# Substitutions in a minibinder against a Chromatiaceae CBS-domain protein

The target was a putative signal transduction protein with CBS domains from Chromatiaceae.

Target sequence: MRYLNVGELVRSQETISLGPQSSVQEAAELMAAHRVGAIPVVDAGKLVGLFTERDLLNRVVAKRLQPVDVLLSAVMTERPISVEPGVSLVEGLGIMSENGFRHLPVLAENRVLGVLSCRDIPPDYWIMRDHWIAAREKPSLAMR

Starting minibinder sequence: QRTVKATPKDKQINKVDEILLDLYEELKKYKNDPDSPEYKRISKEIDEHMAKLVKLMEEKKKE

Backbone model:
């Protein structure tokens, strides 16, 4: 199936989120139950943060904190970089690569439409992304 | 908020993306034959459209 923008890819996702006063334990349970690697943190209908498996590892478990005692607001990525649905999938992948993100929120009018995940990307788009990154750095003479 | 916006430039970007997807699909037919004229032609077309894509995304970024 062909996806020309990030909105098309995430449109079928179940929308899940938690509030900033939810615990890390609740986020971990929701991640496991829905088999997702990131939870958007929403307050008053607006995205205020993103909490990922990487954050769980680096900011909670590695710090020897107890997930039941830690609020998402304390360890989430605040004001995460996000994209509107009409942004091309290749551009979205570029943003993820430039910033080292495995997840990228997709917002329509400040409301979370879904979360783009590396797992959801068709292989051909990774090939295009790699070519795009290489072309952006100017063609090498190696191609003769 | 730090939201990358969709703009009218995205229509041009999407057209180039669609051409590239077709070219990659065509290239797969020759994946075991990288020295063939067909592979080289399609690879050159891919490179040309990638350069166009880079230019369009740079132009969008400056808007």

All structures and binding effects described here were computed, and none was measured.

## 1. Met50Ile

The predicted effect of Met50Ile, in the binder's second helix, was favorable for binding. Methionine had rested against target Met128, His131 and Trp132, whereas isoleucine reached only His131 and Trp132. Nearby, binder Val54 exchanged its contact with target Ala135 for one with Trp132. The shorter, less flexible side chain may have let the helix settle better around the tryptophan. The substitution was carried forward.

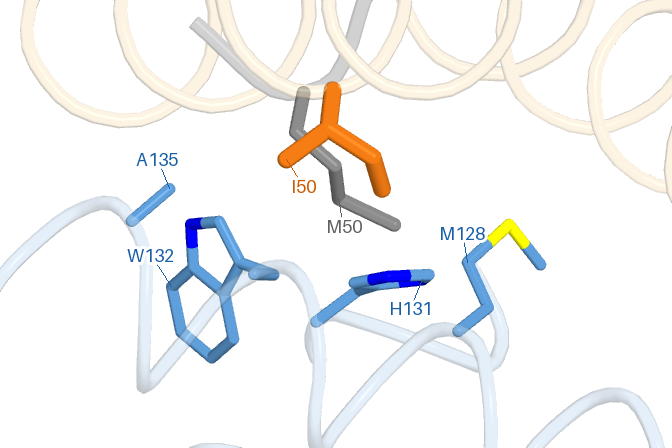
Met50Ile, with the old side chain in gray, the new one in orange, and target Met128, His131, Trp132 and Ala135 in blue. Here and below, any dashes link polar atoms that lie close in one sampled model; a bond that most other predictions lack is treated as absent in the text.

## 2. Glu58Asp

For Glu58Asp, further along the second helix, the computed binding outlook was positive. Glutamate had only grazed target Arg136, but aspartate, which carries the same charge on a shorter side chain, formed a salt bridge with it. Binder Tyr24 also gained contact with target Asp124, so the improvement could not be assigned to the salt bridge itself. This mutant became the running best.

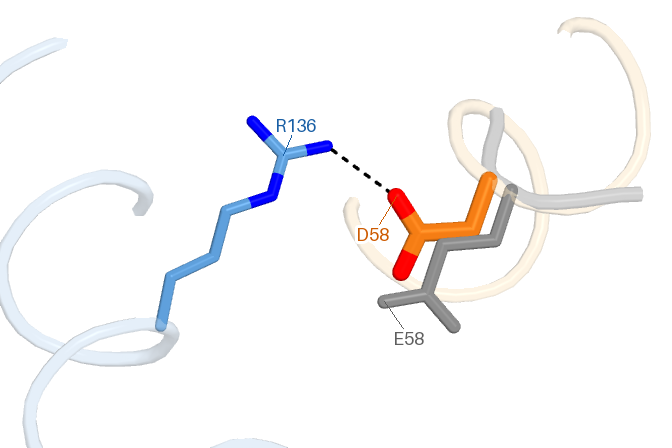
Glu58Asp shown with target Arg136.

## 3. Leu53Met

The modelled grip of the Leu53Met mutant on the target loosened sharply. From the second helix, leucine had lain against a hydrophobic patch of target Val90, Met128 and Trp132, of which methionine retained only Val90. Binder Asp10 also lost its contact with target Val87 and its hydrogen bonding to Ser88, although binder Met57 gained contact with target Glu91. Leucine's branched shape probably filled the patch better than an unbranched chain. Leu53 was retained.

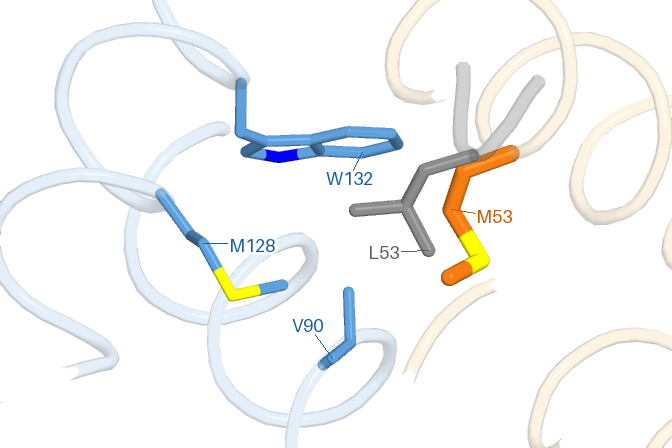
Leu53Met shown with target Val90, Met128 and Trp132.

## 4. Leu20Glu

Leu20Glu, in the first helix, had a strongly unfavorable predicted effect on binding. Leucine had leaned on target Met128, while glutamate found no stable partner. The hydrogen bond from binder Asp10 to the target Ser88 side chain disappeared, as did the contacts of binder Ile13 and Tyr24 with target Val90 and Asp124, respectively. A carboxylate is costly to remove from water and presumably suited this nonpolar surface poorly. The mutant was set aside.

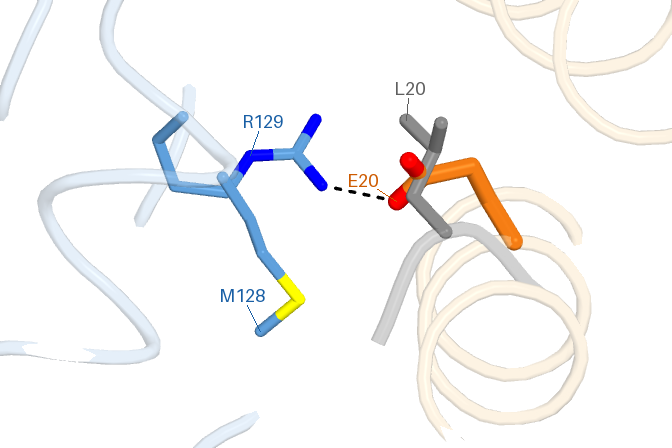
Leu20Glu shown with target Met128 and Arg129.

## 5. Asp17Val

The predicted binding outlook for Asp17Val, also in the first helix, was positive. Both side chains touched target Val90, Tyr125 and Met128, but valine gave up aspartate's hydrogen bond to Tyr125. A nonpolar group in these largely hydrophobic surroundings was plausibly worth more than that bond.

Elsewhere, binder Asn14 gained a hydrogen bond to target Asn5, binder Lys61 no longer lay near the like-charged target Arg136, and binder Ile13 lost contact with target Val90. The substitution joined the running best.

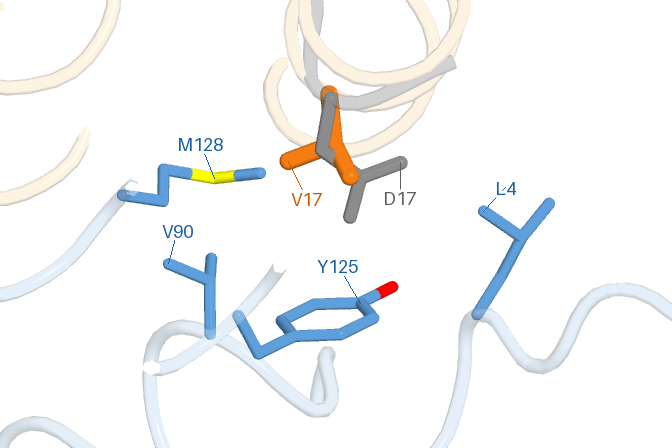
Asp17Val shown with target Leu4, Val90, Tyr125 and Met128.

## 6. Ala6His

The computed grip of the Ala6His mutant neither tightened nor loosened. In the binder's N-terminal loop, histidine preserved alanine's backbone hydrogen bond to target Glu84 and its contact with Gly86. It added a hydrogen bond to the Gly86 backbone but no longer touched target Val87, changes that may have offset each other. The running best kept alanine.

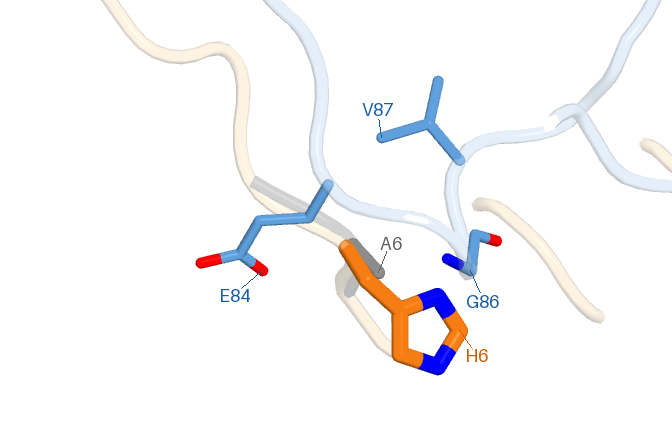
Ala6His shown with target Glu84, Gly86 and Val87.

## 7. Asp58Ile

The predicted effect of Asp58Ile was neutral for binding. Isoleucine removed the salt bridge from this second-helix position to target Arg136 and made no lasting target contact of its own. The bridge therefore appeared dispensable, and the contacts at this position did not explain aspartate's earlier advantage over glutamate. Asp58 stayed in place.

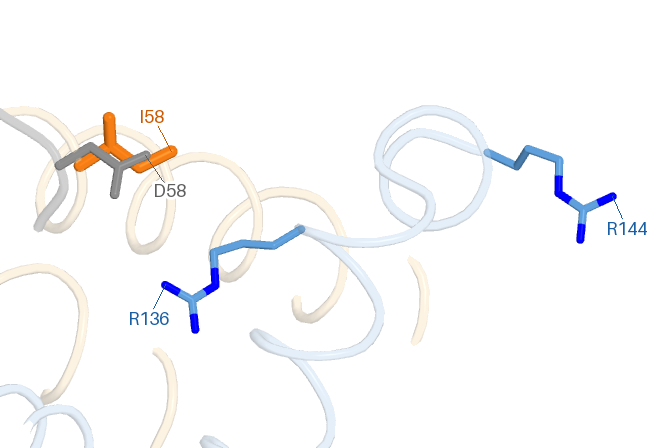
Asp58Ile shown with target Arg136 and Arg144.

## 8. Arg2Lys

For Arg2Lys, in the binder's N-terminal loop, the modelled binding outlook was neutral. Arginine had hydrogen-bonded to the backbone of target Arg79, while its own backbone paired with that of target Ser82. Lysine kept the positive charge and the Ser82 pairing but lost the Arg79 bond, which apparently contributed little. The substitution was not adopted.

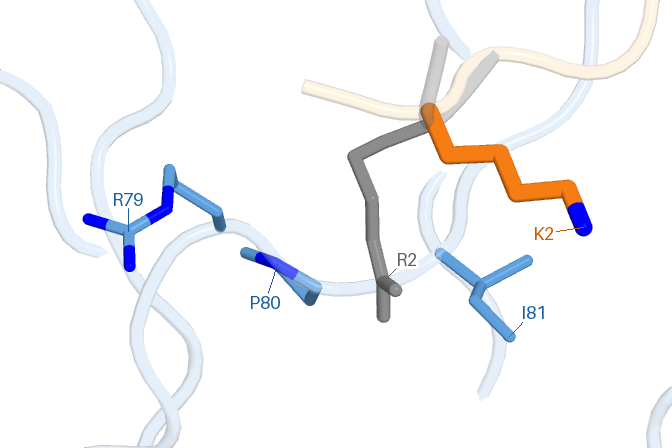
Binder Arg2Lys shown with target Arg79, Pro80 and Ile81.

## 9. Arg2Leu

With Arg2Leu, the binder's predicted grip on the target stayed about the same. Leucine removed the charge as well as the bond to target Arg79, and binder Leu21 lost contact with target Tyr125. Backbone pairing with target Ser82 persisted, suggesting that the main chain mattered more here than the side chain. The running best was unchanged.

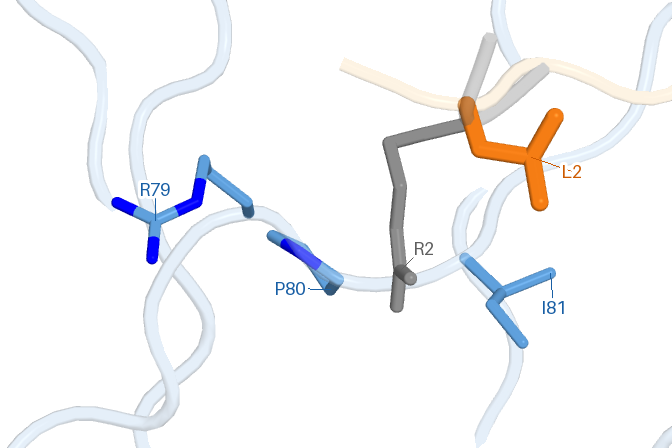
Binder Arg2Leu shown with target Arg79, Pro80 and Ile81.

## 10. Thr3Arg

Thr3Arg, at the next loop position, had a neutral computed effect on binding. Threonine had hydrogen-bonded to target Ser82 and touched Val83. Arginine instead lay against target Glu84, formed a salt bridge with it and hydrogen-bonded to the backbone of target Glu109. Binder Lys5 meanwhile lost its own bridge to Glu84, so the new interactions seemed merely to replace old ones. Threonine was retained.

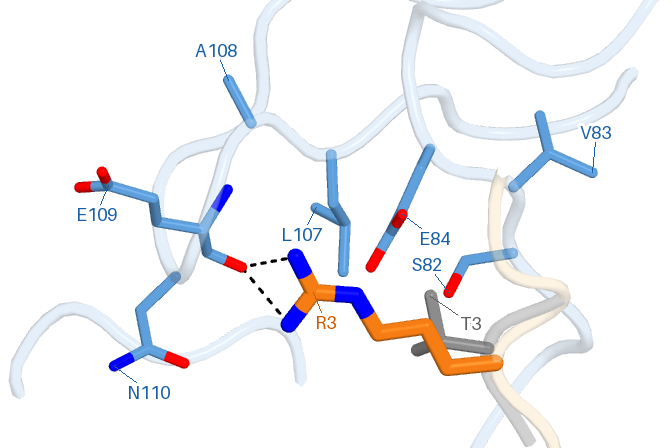
Thr3Arg shown with target residues including Ser82, Val83, Glu84 and Glu109.

## 11. Val4Ile

The expected binding outlook for Val4Ile was neutral. Like valine, isoleucine at this loop position formed main-chain hydrogen bonds with target Ser82 and Glu84 and nestled against target Val83 and Ile95. The site apparently accommodated a slightly larger branched side chain without benefiting from it. The substitution was not carried forward.

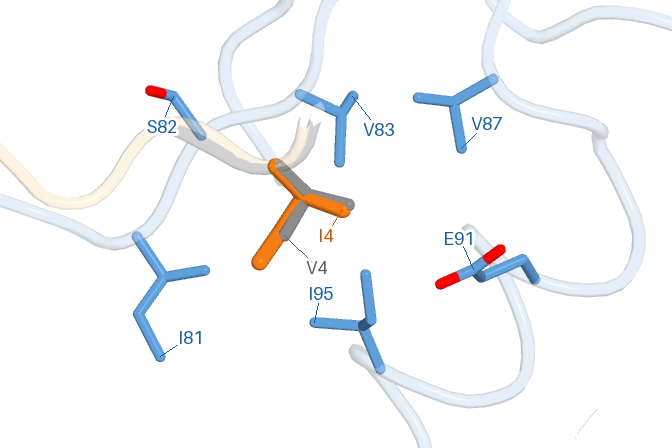
Val4Ile shown with target Ile81, Ser82, Val83, Val87, Glu91 and Ile95.

## 12. Arg2Met

The binder's modelled grip was neither firmer nor weaker with Arg2Met. Methionine lost arginine's bond to target Arg79, preserved the backbone pairing with Ser82 and made further hydrogen-bonding contact with that serine. Together with lysine and leucine, it pointed to a loop position that tolerated both basic and nonpolar side chains. The running best kept arginine.

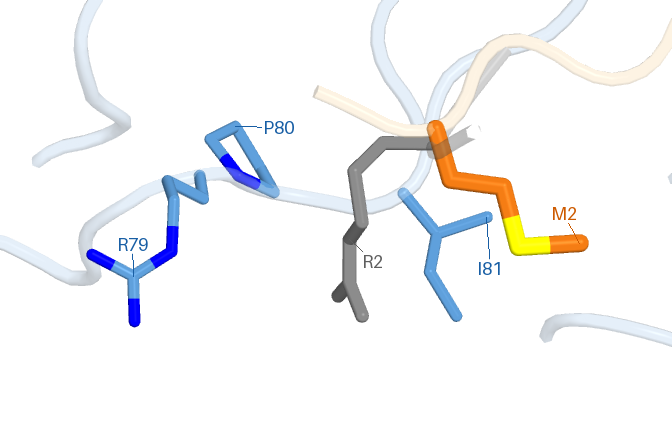
Binder Arg2Met shown with target Arg79, Pro80 and Ile81.

## 13. Lys28His

The predicted effect of Lys28His, in the first helix, was neutral for binding. Lysine had formed a salt bridge with target Asp124, whereas histidine made no persistent target contact. The bridge between binder Lys5 and target Glu84 was also lost. Ion pairs often yield little when water competes for their charges, which may have been the case here. Lys28 was kept.

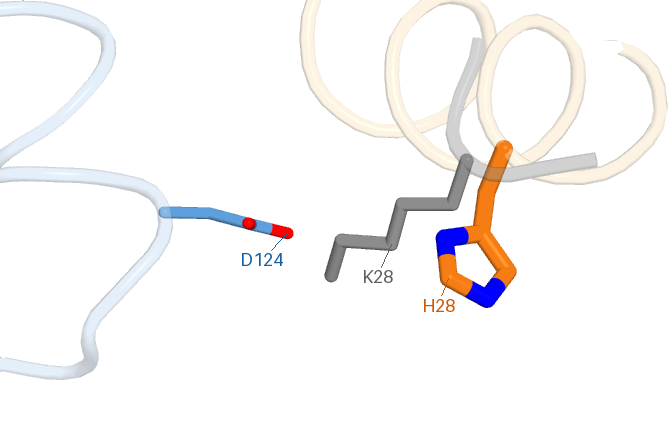
Lys28His shown with target Asp124.

## 14. Val17Asn

For Val17Asn, the computed binding outlook was negative. Asparagine maintained the contacts with target Val90, Tyr125 and Met128 and restored the Tyr125 hydrogen bond seen with aspartate. However, binder Asp10 and Asn14 lost hydrogen bonds to target Ser88 and Asn5, respectively. Binder Tyr24 also parted from target Asp124, and binder Lys61 again approached target Arg136.

Because uncharged asparagine, like aspartate, fared worse than valine, the likely liability at this first-helix site was polarity rather than charge alone. Valine remained in the running best.

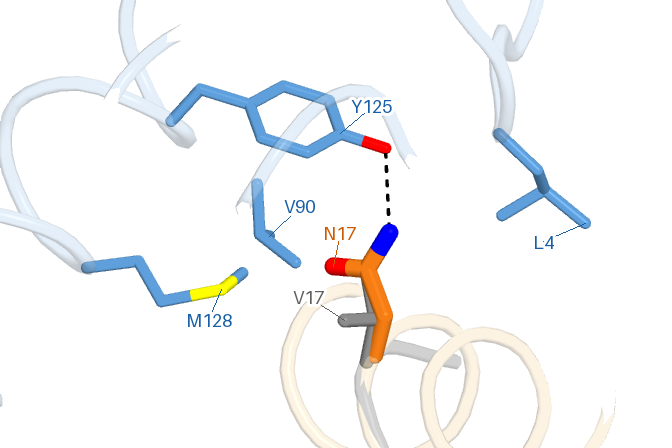
Val17Asn shown with target Leu4, Val90, Tyr125 and Met128.

## 15. Lys5Arg

The predicted grip of the Lys5Arg mutant was essentially unchanged. Arginine at this loop position still rested on target Glu84 but did not reproduce lysine's salt bridge, and binder Lys61 came near the like charge of target Arg136. Neither electrostatic change appeared to matter much. The substitution was left out.

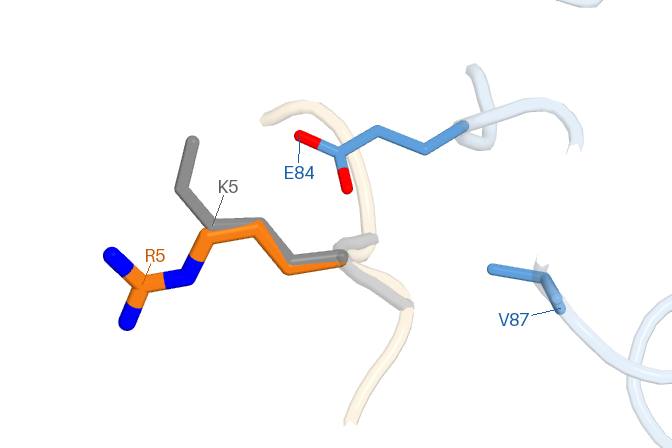
Lys5Arg shown with target Glu84 and Val87.

## 16. Asp22Glu

Asp22Glu, in the first helix, had a neutral modelled effect on binding. Aspartate had formed a salt bridge with the target's Arg2, which the longer glutamate only brushed. Binder Asn14 also lost its hydrogen bond to target Asn5, suggesting that neither polar link to the target's N-terminal segment was essential. Asp22 was retained.

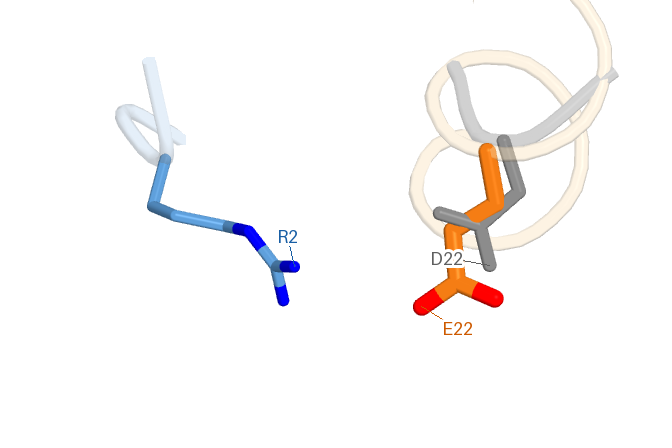
Asp22Glu shown with target Arg2.

## 17. Leu53Tyr

The predicted binding outlook for Leu53Tyr was strongly negative. Tyrosine still touched target Val90, Met128 and Trp132, but its second-helix neighbors Ile50 and Val54 lost contact with target Trp132 and Arg136, respectively. The bulky ring may have propped the helix away from the target. Taken with Leu53Met, this implied that the site required a particular size and shape in addition to hydrophobicity. The mutant was not kept.

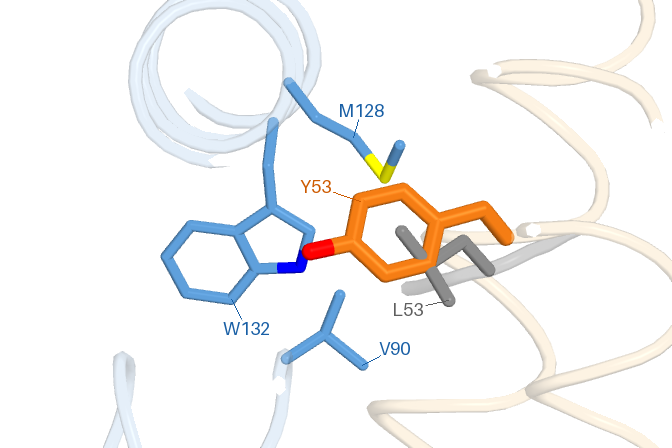
Leu53Tyr shown with target Val90, Met128 and Trp132.

## Final design and target preferences

The best design overall was Asp17Val/Met50Ile/Glu58Asp. It was predicted to bind far better than the starting minibinder, and its interface was modelled with confidence.

Final sequence: QRTVKATPKDKQINKVVEILLDLYEELKKYKNDPDSPEYKRISKEIDEHIAKLVKLMDEKKKE

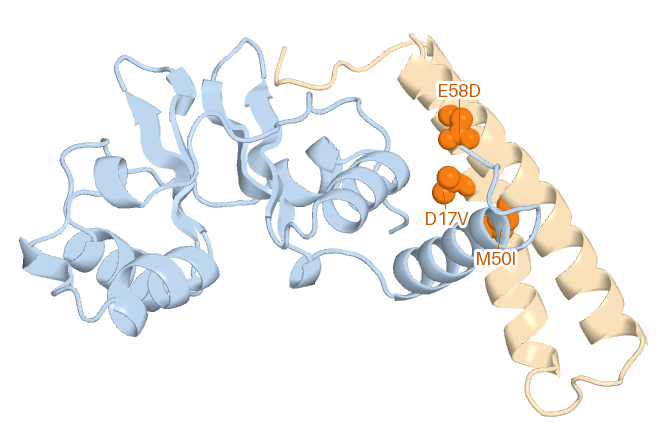
The whole final complex, with the target in pale blue, the binder in pale orange and the side chains changed by Asp17Val/Met50Ile/Glu58Asp as orange spheres.

The predictions favored well-fitted aliphatic side chains against the target surface formed by Val90, Tyr125, Met128, His131 and Trp132. Binder Leu20 and Leu53 were the most sensitive of the positions tested, while valine was preferred at position 17 and isoleucine over methionine at position 50. The binder's N-terminal loop paired with target Ser82 and Glu84 through its backbone and tolerated every substitution tried, with either valine or isoleucine at position 4 covering target Val83 and Ile95.

Individual salt bridges appeared to count for little. At binder position 58, aspartate was favored over glutamate, yet isoleucine served about as well as aspartate. The choices to avoid, according to the predictions, all lay on the binder's hydrophobic face: an acidic residue at position 20, a polar residue at position 17 even when it offered a hydrogen bond, and an unbranched or bulky aromatic replacement for Leu53.